User: Which surface of the target does this minibinder cover? The target is a dinitrogenase iron-molybdenum cofactor biosynthesis domain-containing protein from Sulfurovaceae, or possibly one domain of it.

Target: MTLIPVEEDQKTISGRFRKANSFAFLDEGQIFVQENPHKTSKSPEFFEYFNTLNIDRIYIKELGYKTFLKLLELGVEVYLVQEADRWNRIKPDSLLLLTMDNAKEYCSLGHHNKEARK

Starting binder: NPATEKTILRLEQAFEKVASAVRAGRSTIEVLSNQIPYLKTKLESPDPEIRAAAERLAAELEAELRRQQ

Folding the sequences together gives this model.
């Protein structure tokens, strides 16, 4: 199942992962959107919830390096969306797989650099 | 120690999840190979049980990559 963080409009891809308003779930050609019940939770509580969702991959605009390592530890594929603002406009050839080799180039380095990643 | 056992279980579960997806054609060799450098960071763990698990899983992962190529 693929998870995409979205804004309150349920269409715009969020610049936040753990603090996103809602999540769009893509599963075998079907989509559904649910509000994020952990928008204000700390990381351990969020990942306890996230681990119940059985997510194989996420499509995101921005991500912190430590959060990338956590997702990698969980066996979750992380793709950066480079050219789309809305989840239904994502082109497969515009997705960038985050790897150990490229993550420091593409991930944010902490809250002092970008607050949107809190 | 329970924290060590939980960490080892997570490493094993992540490997099996990715390997199974690749065998089924739901994921790629690139995704599987990306687990190798992550496991190698665990070879530097101060916990000898975590180091041993990382060595074992890295070997299993490299064997799986050879089977896929």
């Amino acid at each position: 199942m693929t998870l995409i963080p979205v804004e309150e409009d349920q269409k715009t891809i969020s610049g936040r992962f753990r603090k996103a308003n809602s999540f769009a779930f893509l599963d075998e050609g079907q989509i559904f959107v649910q509000e994020n019940p952990h928008k204000t939770s700390k990381s351990p509580e969020f990942f306890e919830y996230f681990n119940t969702l059985n997510i194989d991959r996420i499509y995101i605009k921005e991500l912190g390096y430590k959060t990338f390592l956590k997702l990698l530890e969980l066996g979750v594929e992380v793709y950066l969306v480079q050219e789309a603002d809305r989840w239904n406009r994502i082109k497969p050839d515009s997705l960038l797989l985050l790897t150990m080799d490229n993550a420091k180039e593409y991930c944010s380095l902490g809250h002092h650099n970008k607050e949107a990643r809190k | 120690n329970p924290a060590t056992e939980k960490t080892i279980l997570r490493l094993e579960q992540a490997f099996e999840k990715v390997a199974s997806a690749v065998r089924a054609g739901r994921s790629t060799i690139e995704v599987l190979s990306n687990q190798i450098p992550y496991l190698k960071t665990k070879l530097e763990s101060p916990d000898p049980e975590i180091r041993a698990a990382a060595e074992r899983l890295a070997a299993e992962l490299e064997a799986e990559l050879r089977r896929q190529q």

Model: It covers the target helix bearing Leu72 and Glu73, the adjoining Gly75 and Glu77, and the stretches from Ile55 to Arg57 and Leu97 to Met100. The 69-residue binder meets them mainly with its first two helices. All structures here are computer models, and all binding effects are predicted from them rather than measured.

User: Call the best design so far the template, and build each mutant on it. Binder Arg10, in helix 1, rests against target Glu73, near the similarly charged Lys70. Should Arg10Ser be considered a downgrade?

Model: Yes, a large predicted downgrade. The mutant has no reliable modelled placement. Serine may be too small to preserve the packing against target Glu73.

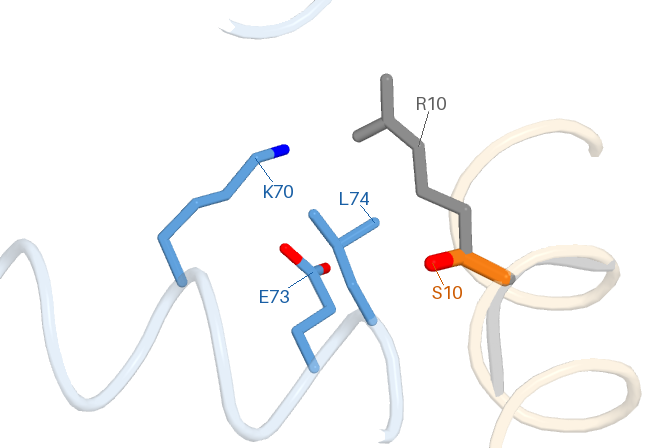
Arg10Ser overlaid on the template's pose near target Lys70, Glu73 and Leu74, with the old side chain gray, the new one orange and target residues blue. The close-ups each come from a single predicted structure, whose polar contacts are dashed; the discussion ignores those that don't recur across predictions.

User: Binder Asn34, in helix 2, hydrogen-bonds to the backbone of target Leu98 and Met100 and touches Thr99. Does Asn34Glu tighten or loosen the modelled complex?

Model: It loosens it greatly, leaving the binding arrangement uncertain. Glutamate is longer, charged and unable to donate hydrogen bonds, so it probably cannot reproduce asparagine's fit to that backbone.

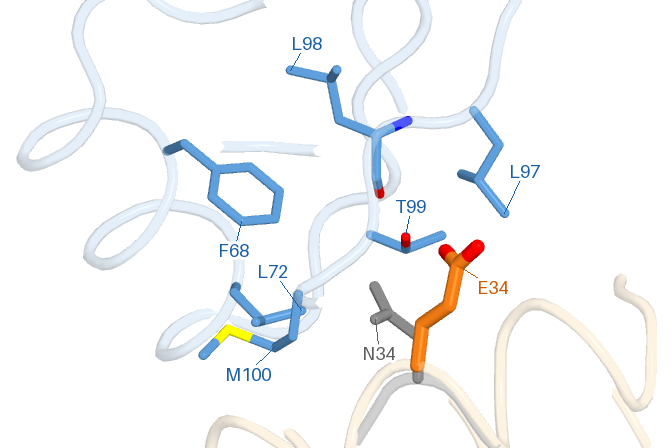
Asn34Glu overlaid on the template's pose beside target Leu98, Thr99 and Met100.

User: The backbone of binder Arg26, in a loop, hydrogen-bonds to target Arg57. Briefly: Arg26Ala and binding?

Model: It is predicted to impair it severely, and no dependable pose emerges. The contacts don't explain this, since alanine could make the same backbone bond.

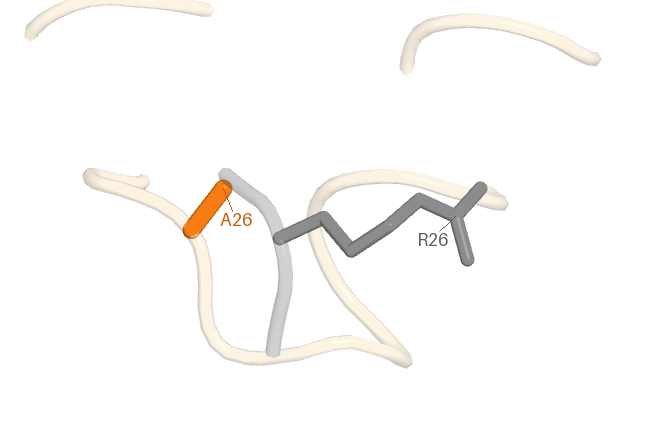
Arg26Ala overlaid on the template's pose, with no target residue near enough to show.

User: Back to binder Arg10, beside target Glu73 and Lys70. Does Arg10Thr represent an improvement?

Model: Yes, a large predicted improvement, and this mutant becomes the template. Threonine still packs against target Glu73, without placing a positive charge near Lys70. Serine also removes that charge, so threonine's extra methyl group probably matters, perhaps by preserving the packing.

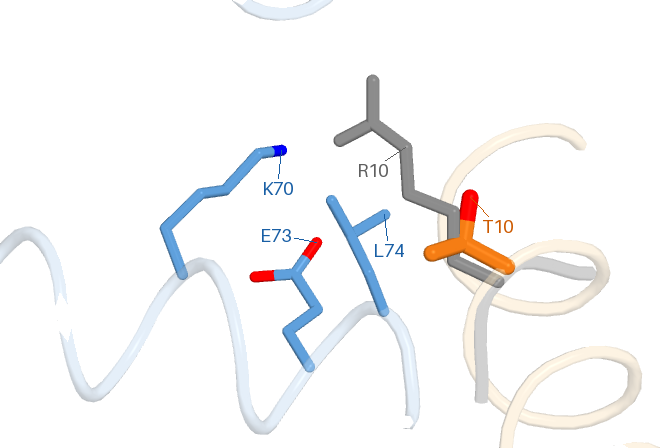
Arg10Thr beside target Lys70, Glu73 and Leu74.

User: I'm worried Asn34Gln might wreck binding, given asparagine's bonds to the backbone of target Leu98 and Met100. Should I be?

Model: Yes, binding is predicted to worsen, so the template keeps Asn34. Glutamine touches target Leu72 and Thr99 but loses the backbone bonds. Its extra methylene likely pushes the amide out of position.

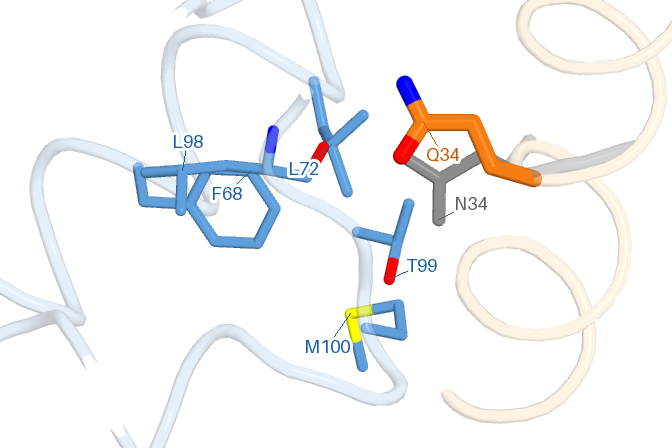
Asn34Gln among target Leu72, Leu98, Thr99 and Met100.

User: Binder Glu30, in helix 2, lies against target Leu97. Would ordering Glu30Asn give me a better binder?

Model: No, a worse one is expected. Asparagine only grazes target Leu97, perhaps because it has less carbon chain to lay against the leucine.

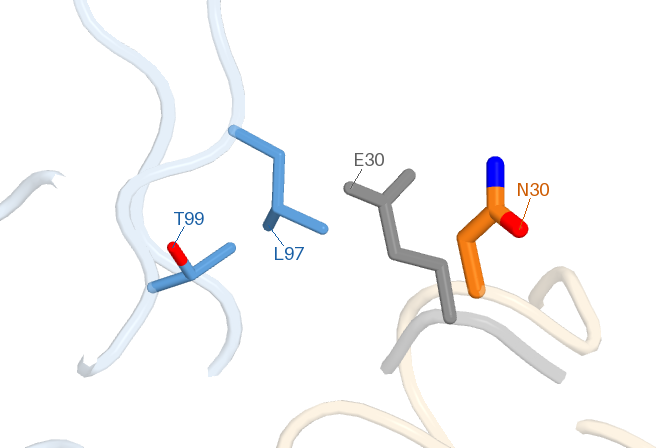
Glu30Asn near target Leu97 and Thr99.

User: Binder Gln35, in helix 2, hydrogen-bonds to the backbone of target Leu72. Would Gln35Glu count as a downgrade?

Model: Yes, a steep one in the prediction, with no trustworthy docking arrangement. Glutamine probably donates its hydrogen bond to a backbone carbonyl, which glutamate cannot do despite its similar shape.

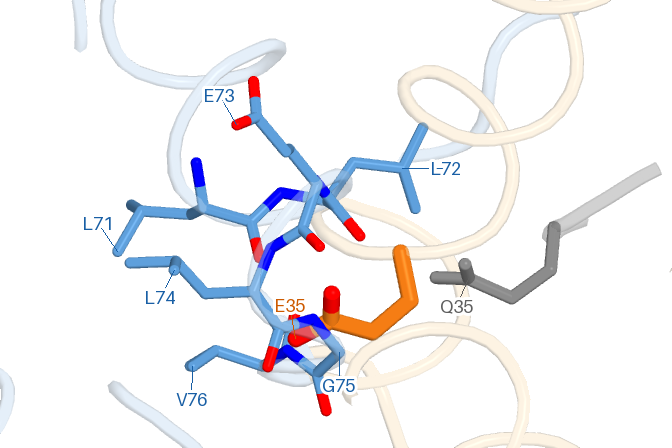
Gln35Glu overlaid on the template's pose along target Leu71 through Val76.

User: In the template, Tyr38 of helix 2 contacts target Leu72 and Glu73 and hydrogen-bonds to the latter. Does Tyr38Gln tighten or loosen the complex?

Model: It tightens the modelled complex and is carried forward. Glutamine keeps the packing without the hydrogen bond. Elsewhere, binder Lys42 gains a salt bridge to target Glu73, while binder Thr10 loses touch with that residue. The benefit may come from this rearrangement.

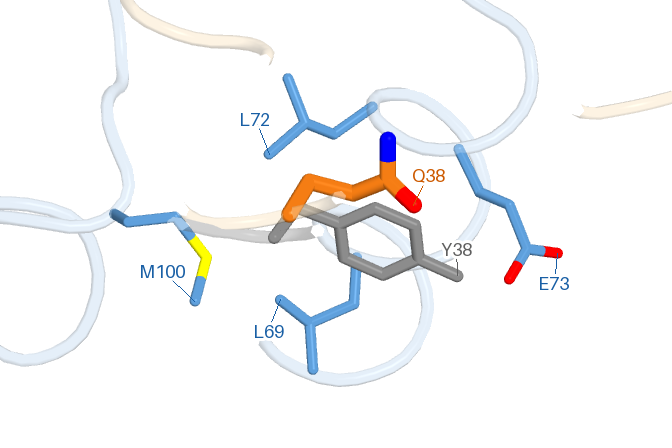
Tyr38Gln facing target Leu69, Leu72, Glu73 and Met100.

User: Binder Gln38 now sits against target Leu72 and Glu73. In brief: Gln38Phe and binding?

Model: It improves predicted binding, and the template takes Phe38. The ring keeps those contacts and reaches target Met100, while binder Thr10 returns to target Glu73. A nonpolar ring plausibly suits the leucine and methionine here.

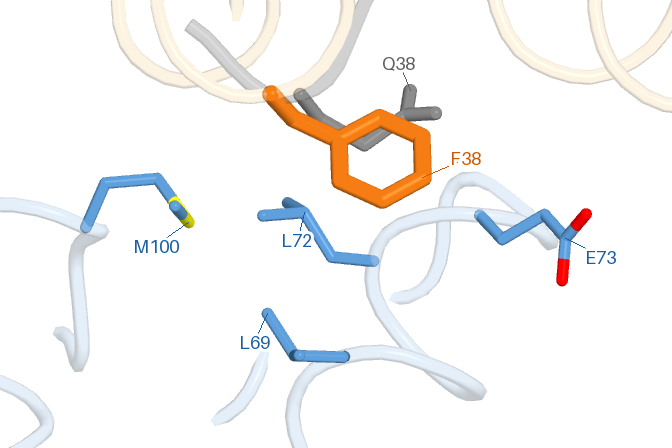
Gln38Phe facing target Leu69, Leu72, Glu73 and Met100.

User: Binder Ala3, in helix 1, makes no consistent target contact. Is Ala3Glu an improvement?

Model: No, predicted binding is about the same, so Ala3 stays. Glutamate finds no lasting partner either, presumably because it lies outside the interface.

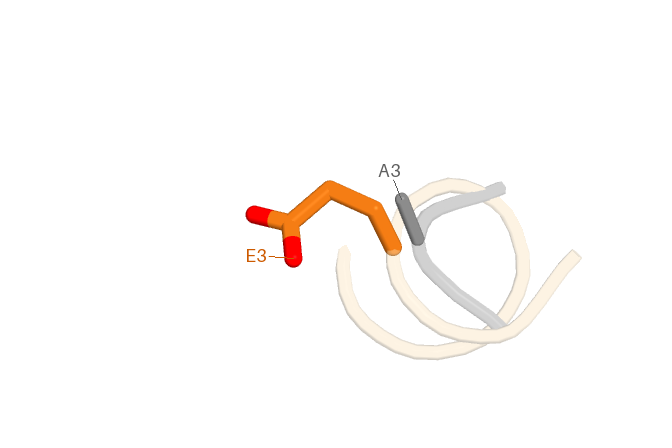
Ala3Glu, with no target residue near enough to show.

User: I'm uneasy about Glu30Trp, since the binder's glutamate leans on target Leu97. Could it wreck binding?

Model: Yes, binding is predicted to worsen sharply. Tryptophan hardly meets target Leu97. Binder Ser27 gains a hydrogen bond to target Arg57, but binder Thr10 comes away from target Glu73, suggesting that the bulky ring shifts the binder.

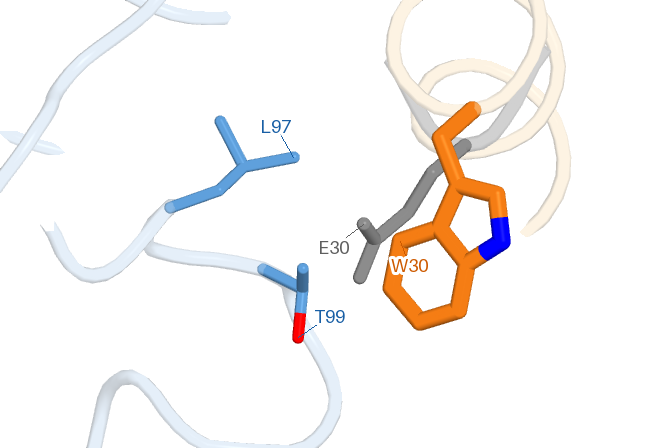
Glu30Trp near target Leu97 and Thr99.

User: Binder Val31, in helix 2, nestles against target Glu77 and Leu97. Would I get a better binder by ordering Val31Lys?

Model: No, a far worse one by prediction, with no well-defined pose. Although target Glu77 offers an opposite charge, a long, charged side chain probably fits poorly where compact valine sits.

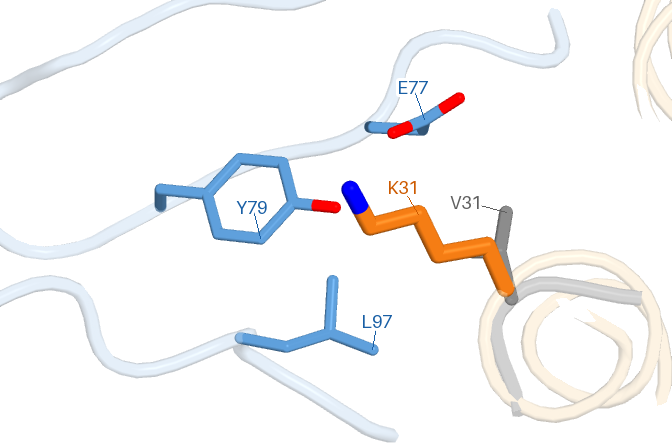
Val31Lys overlaid on the template's pose near target Glu77, Tyr79 and Leu97.

User: Binder Pro37, in helix 2, touches target Met100. Should I regard Pro37Asp as a downgrade?

Model: No, it is a predicted upgrade and joins the template. Aspartate still touches target Met100, though it lies near the negative Asp101. Binder Asn34 adds contact with target Leu72 and binder Phe38 with target Leu69, while binder Val31 loses target Leu97. Removing proline may let the helix settle better, so the gain need not reflect a preference for aspartate.

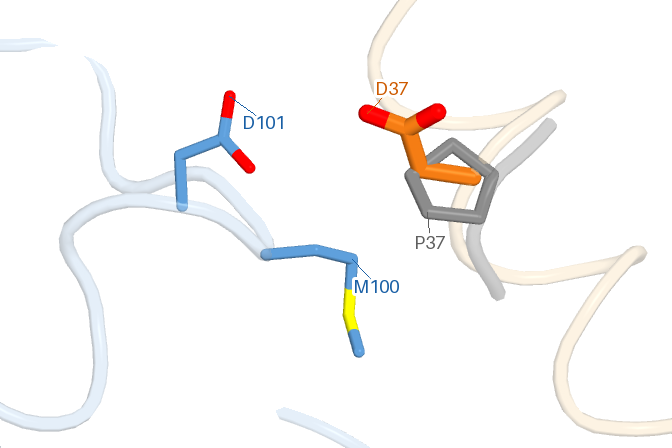
Pro37Asp beside target Met100 and Asp101.

User: Binder Lys17, in helix 1, forms a salt bridge with target Asp56, bonds to the Ile55 backbone and touches Gly75. Does Lys17Arg tighten or loosen the complex?

Model: Neither; modelled binding is essentially unchanged, and lysine stays. Arginine keeps the salt bridge but trades the other contacts for hydrogen bonds to target Asn54 and the Leu74 backbone. Binder Arg26 also comes near target Arg57, another positive residue. The gains and losses may cancel.

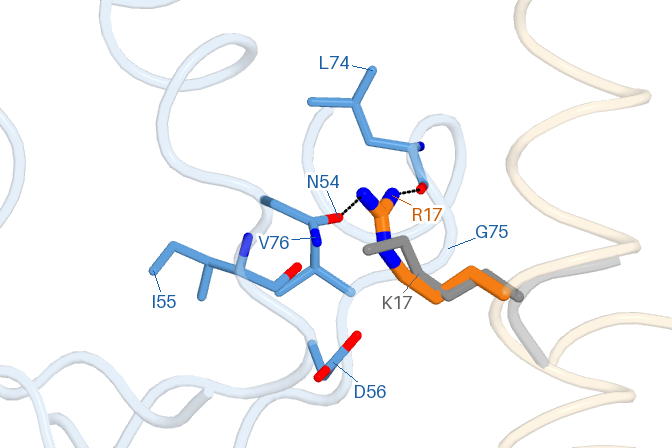
Lys17Arg among target Asn54, Ile55, Asp56, Leu74 and Gly75.

User: Binder Phe38 contacts target Leu69, Leu72, Glu73 and Met100. Briefly: Phe38Tyr and binding?

Model: No appreciable predicted effect, so phenylalanine stays. Tyrosine loses target Met100 but hydrogen-bonds to Glu73, and binder Arg26 again approaches target Arg57. Tyrosine trails glutamine and phenylalanine in the templates with Pro37, so the preference here may depend on the neighbouring residue.

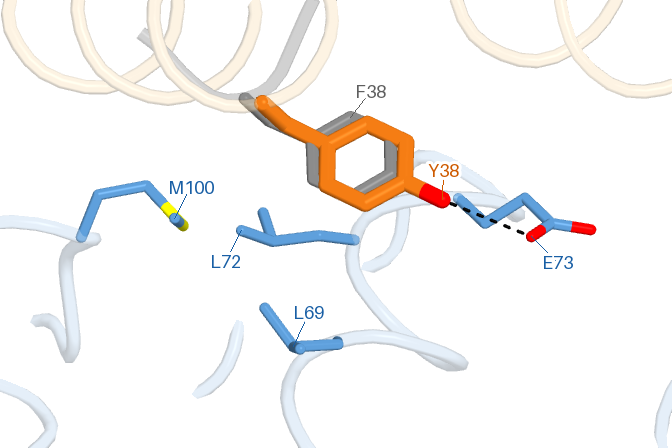
Phe38Tyr facing target Leu69, Leu72, Glu73 and Met100.

User: Binder Ala58, in helix 3, has no regular contact with the target. Does Ala58Val improve binding?

Model: No, computed binding is neither better nor worse, and the template is unchanged. Valine also stays off the target. Binder Val31 regains target Leu97, without evident benefit.

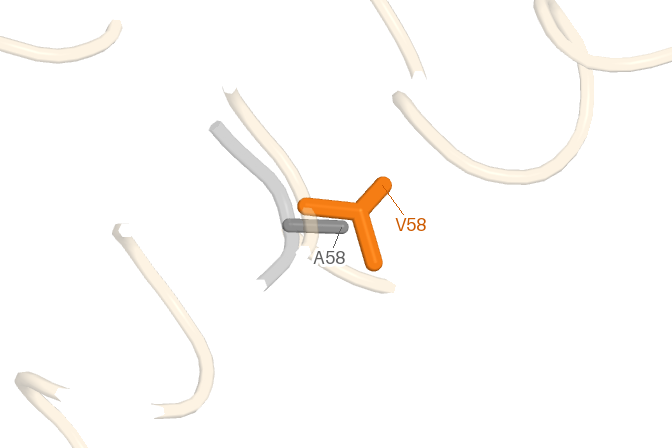
Ala58Val, with no target residue close enough to draw.

User: Binder Asn1, in the terminal loop, has no stable target contact. Should I worry about Asn1Gly?

Model: No, it seems to leave predicted binding alone, and it is not adopted. Glycine does not engage the target either, which likely explains the indifference.

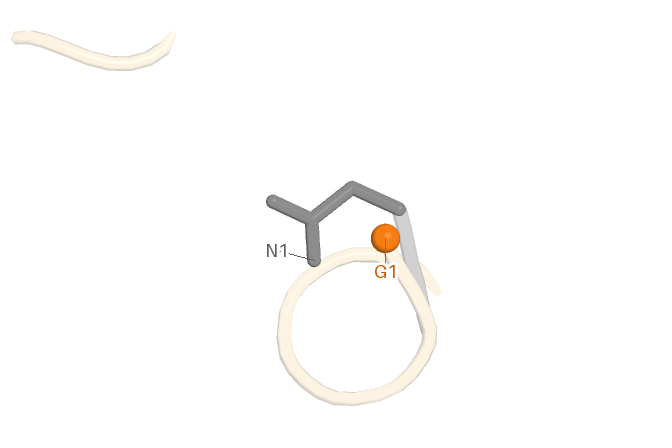
Asn1Gly, with no target residue close enough to draw.

User: Which design ranks highest overall?

Model: The template carrying Arg10Thr+Pro37Asp+Tyr38Phe. It is predicted to bind far better than the start, and its interface is modelled with confidence.

Its sequence: NPATEKTILTLEQAFEKVASAVRAGRSTIEVLSNQIDFLKTKLESPDPEIRAAAERLAAELEAELRRQQ

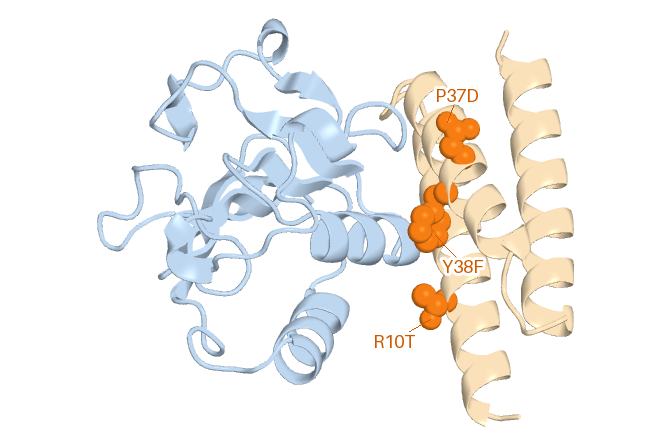
The whole final complex, with the target pale blue, the binder pale orange and the side chains of Arg10Thr+Pro37Asp+Tyr38Phe as orange spheres.

User: What does this target want from a binder?

Model: The predictions favor a binder whose helix 2 offers amides to the target backbone: Asn34 for target Leu98 and Met100, and Gln35 for target Leu72. That helix also does best with compact Val31 against target Glu77, Glu30 along target Leu97, and aspartate rather than proline at 37. With that aspartate present, either phenylalanine or tyrosine at 38 suits the patch around target Leu69 and Leu72, while binder Lys42 pairs with target Glu73.

On helix 1, they favor threonine at 10 against target Glu73, and lysine or arginine at 17 for target Asp56. In the binder's loop, Ser27 bonds to target Glu77, and Arg26 is preferred to alanine for unclear reasons.

The substitutions to avoid on the binder are serine at 10, asparagine or tryptophan at 30, lysine at 31, a longer side chain at 34, and an acid in place of either amide. Those tried away from the interface, at 1, 3 and 58, make little predicted difference.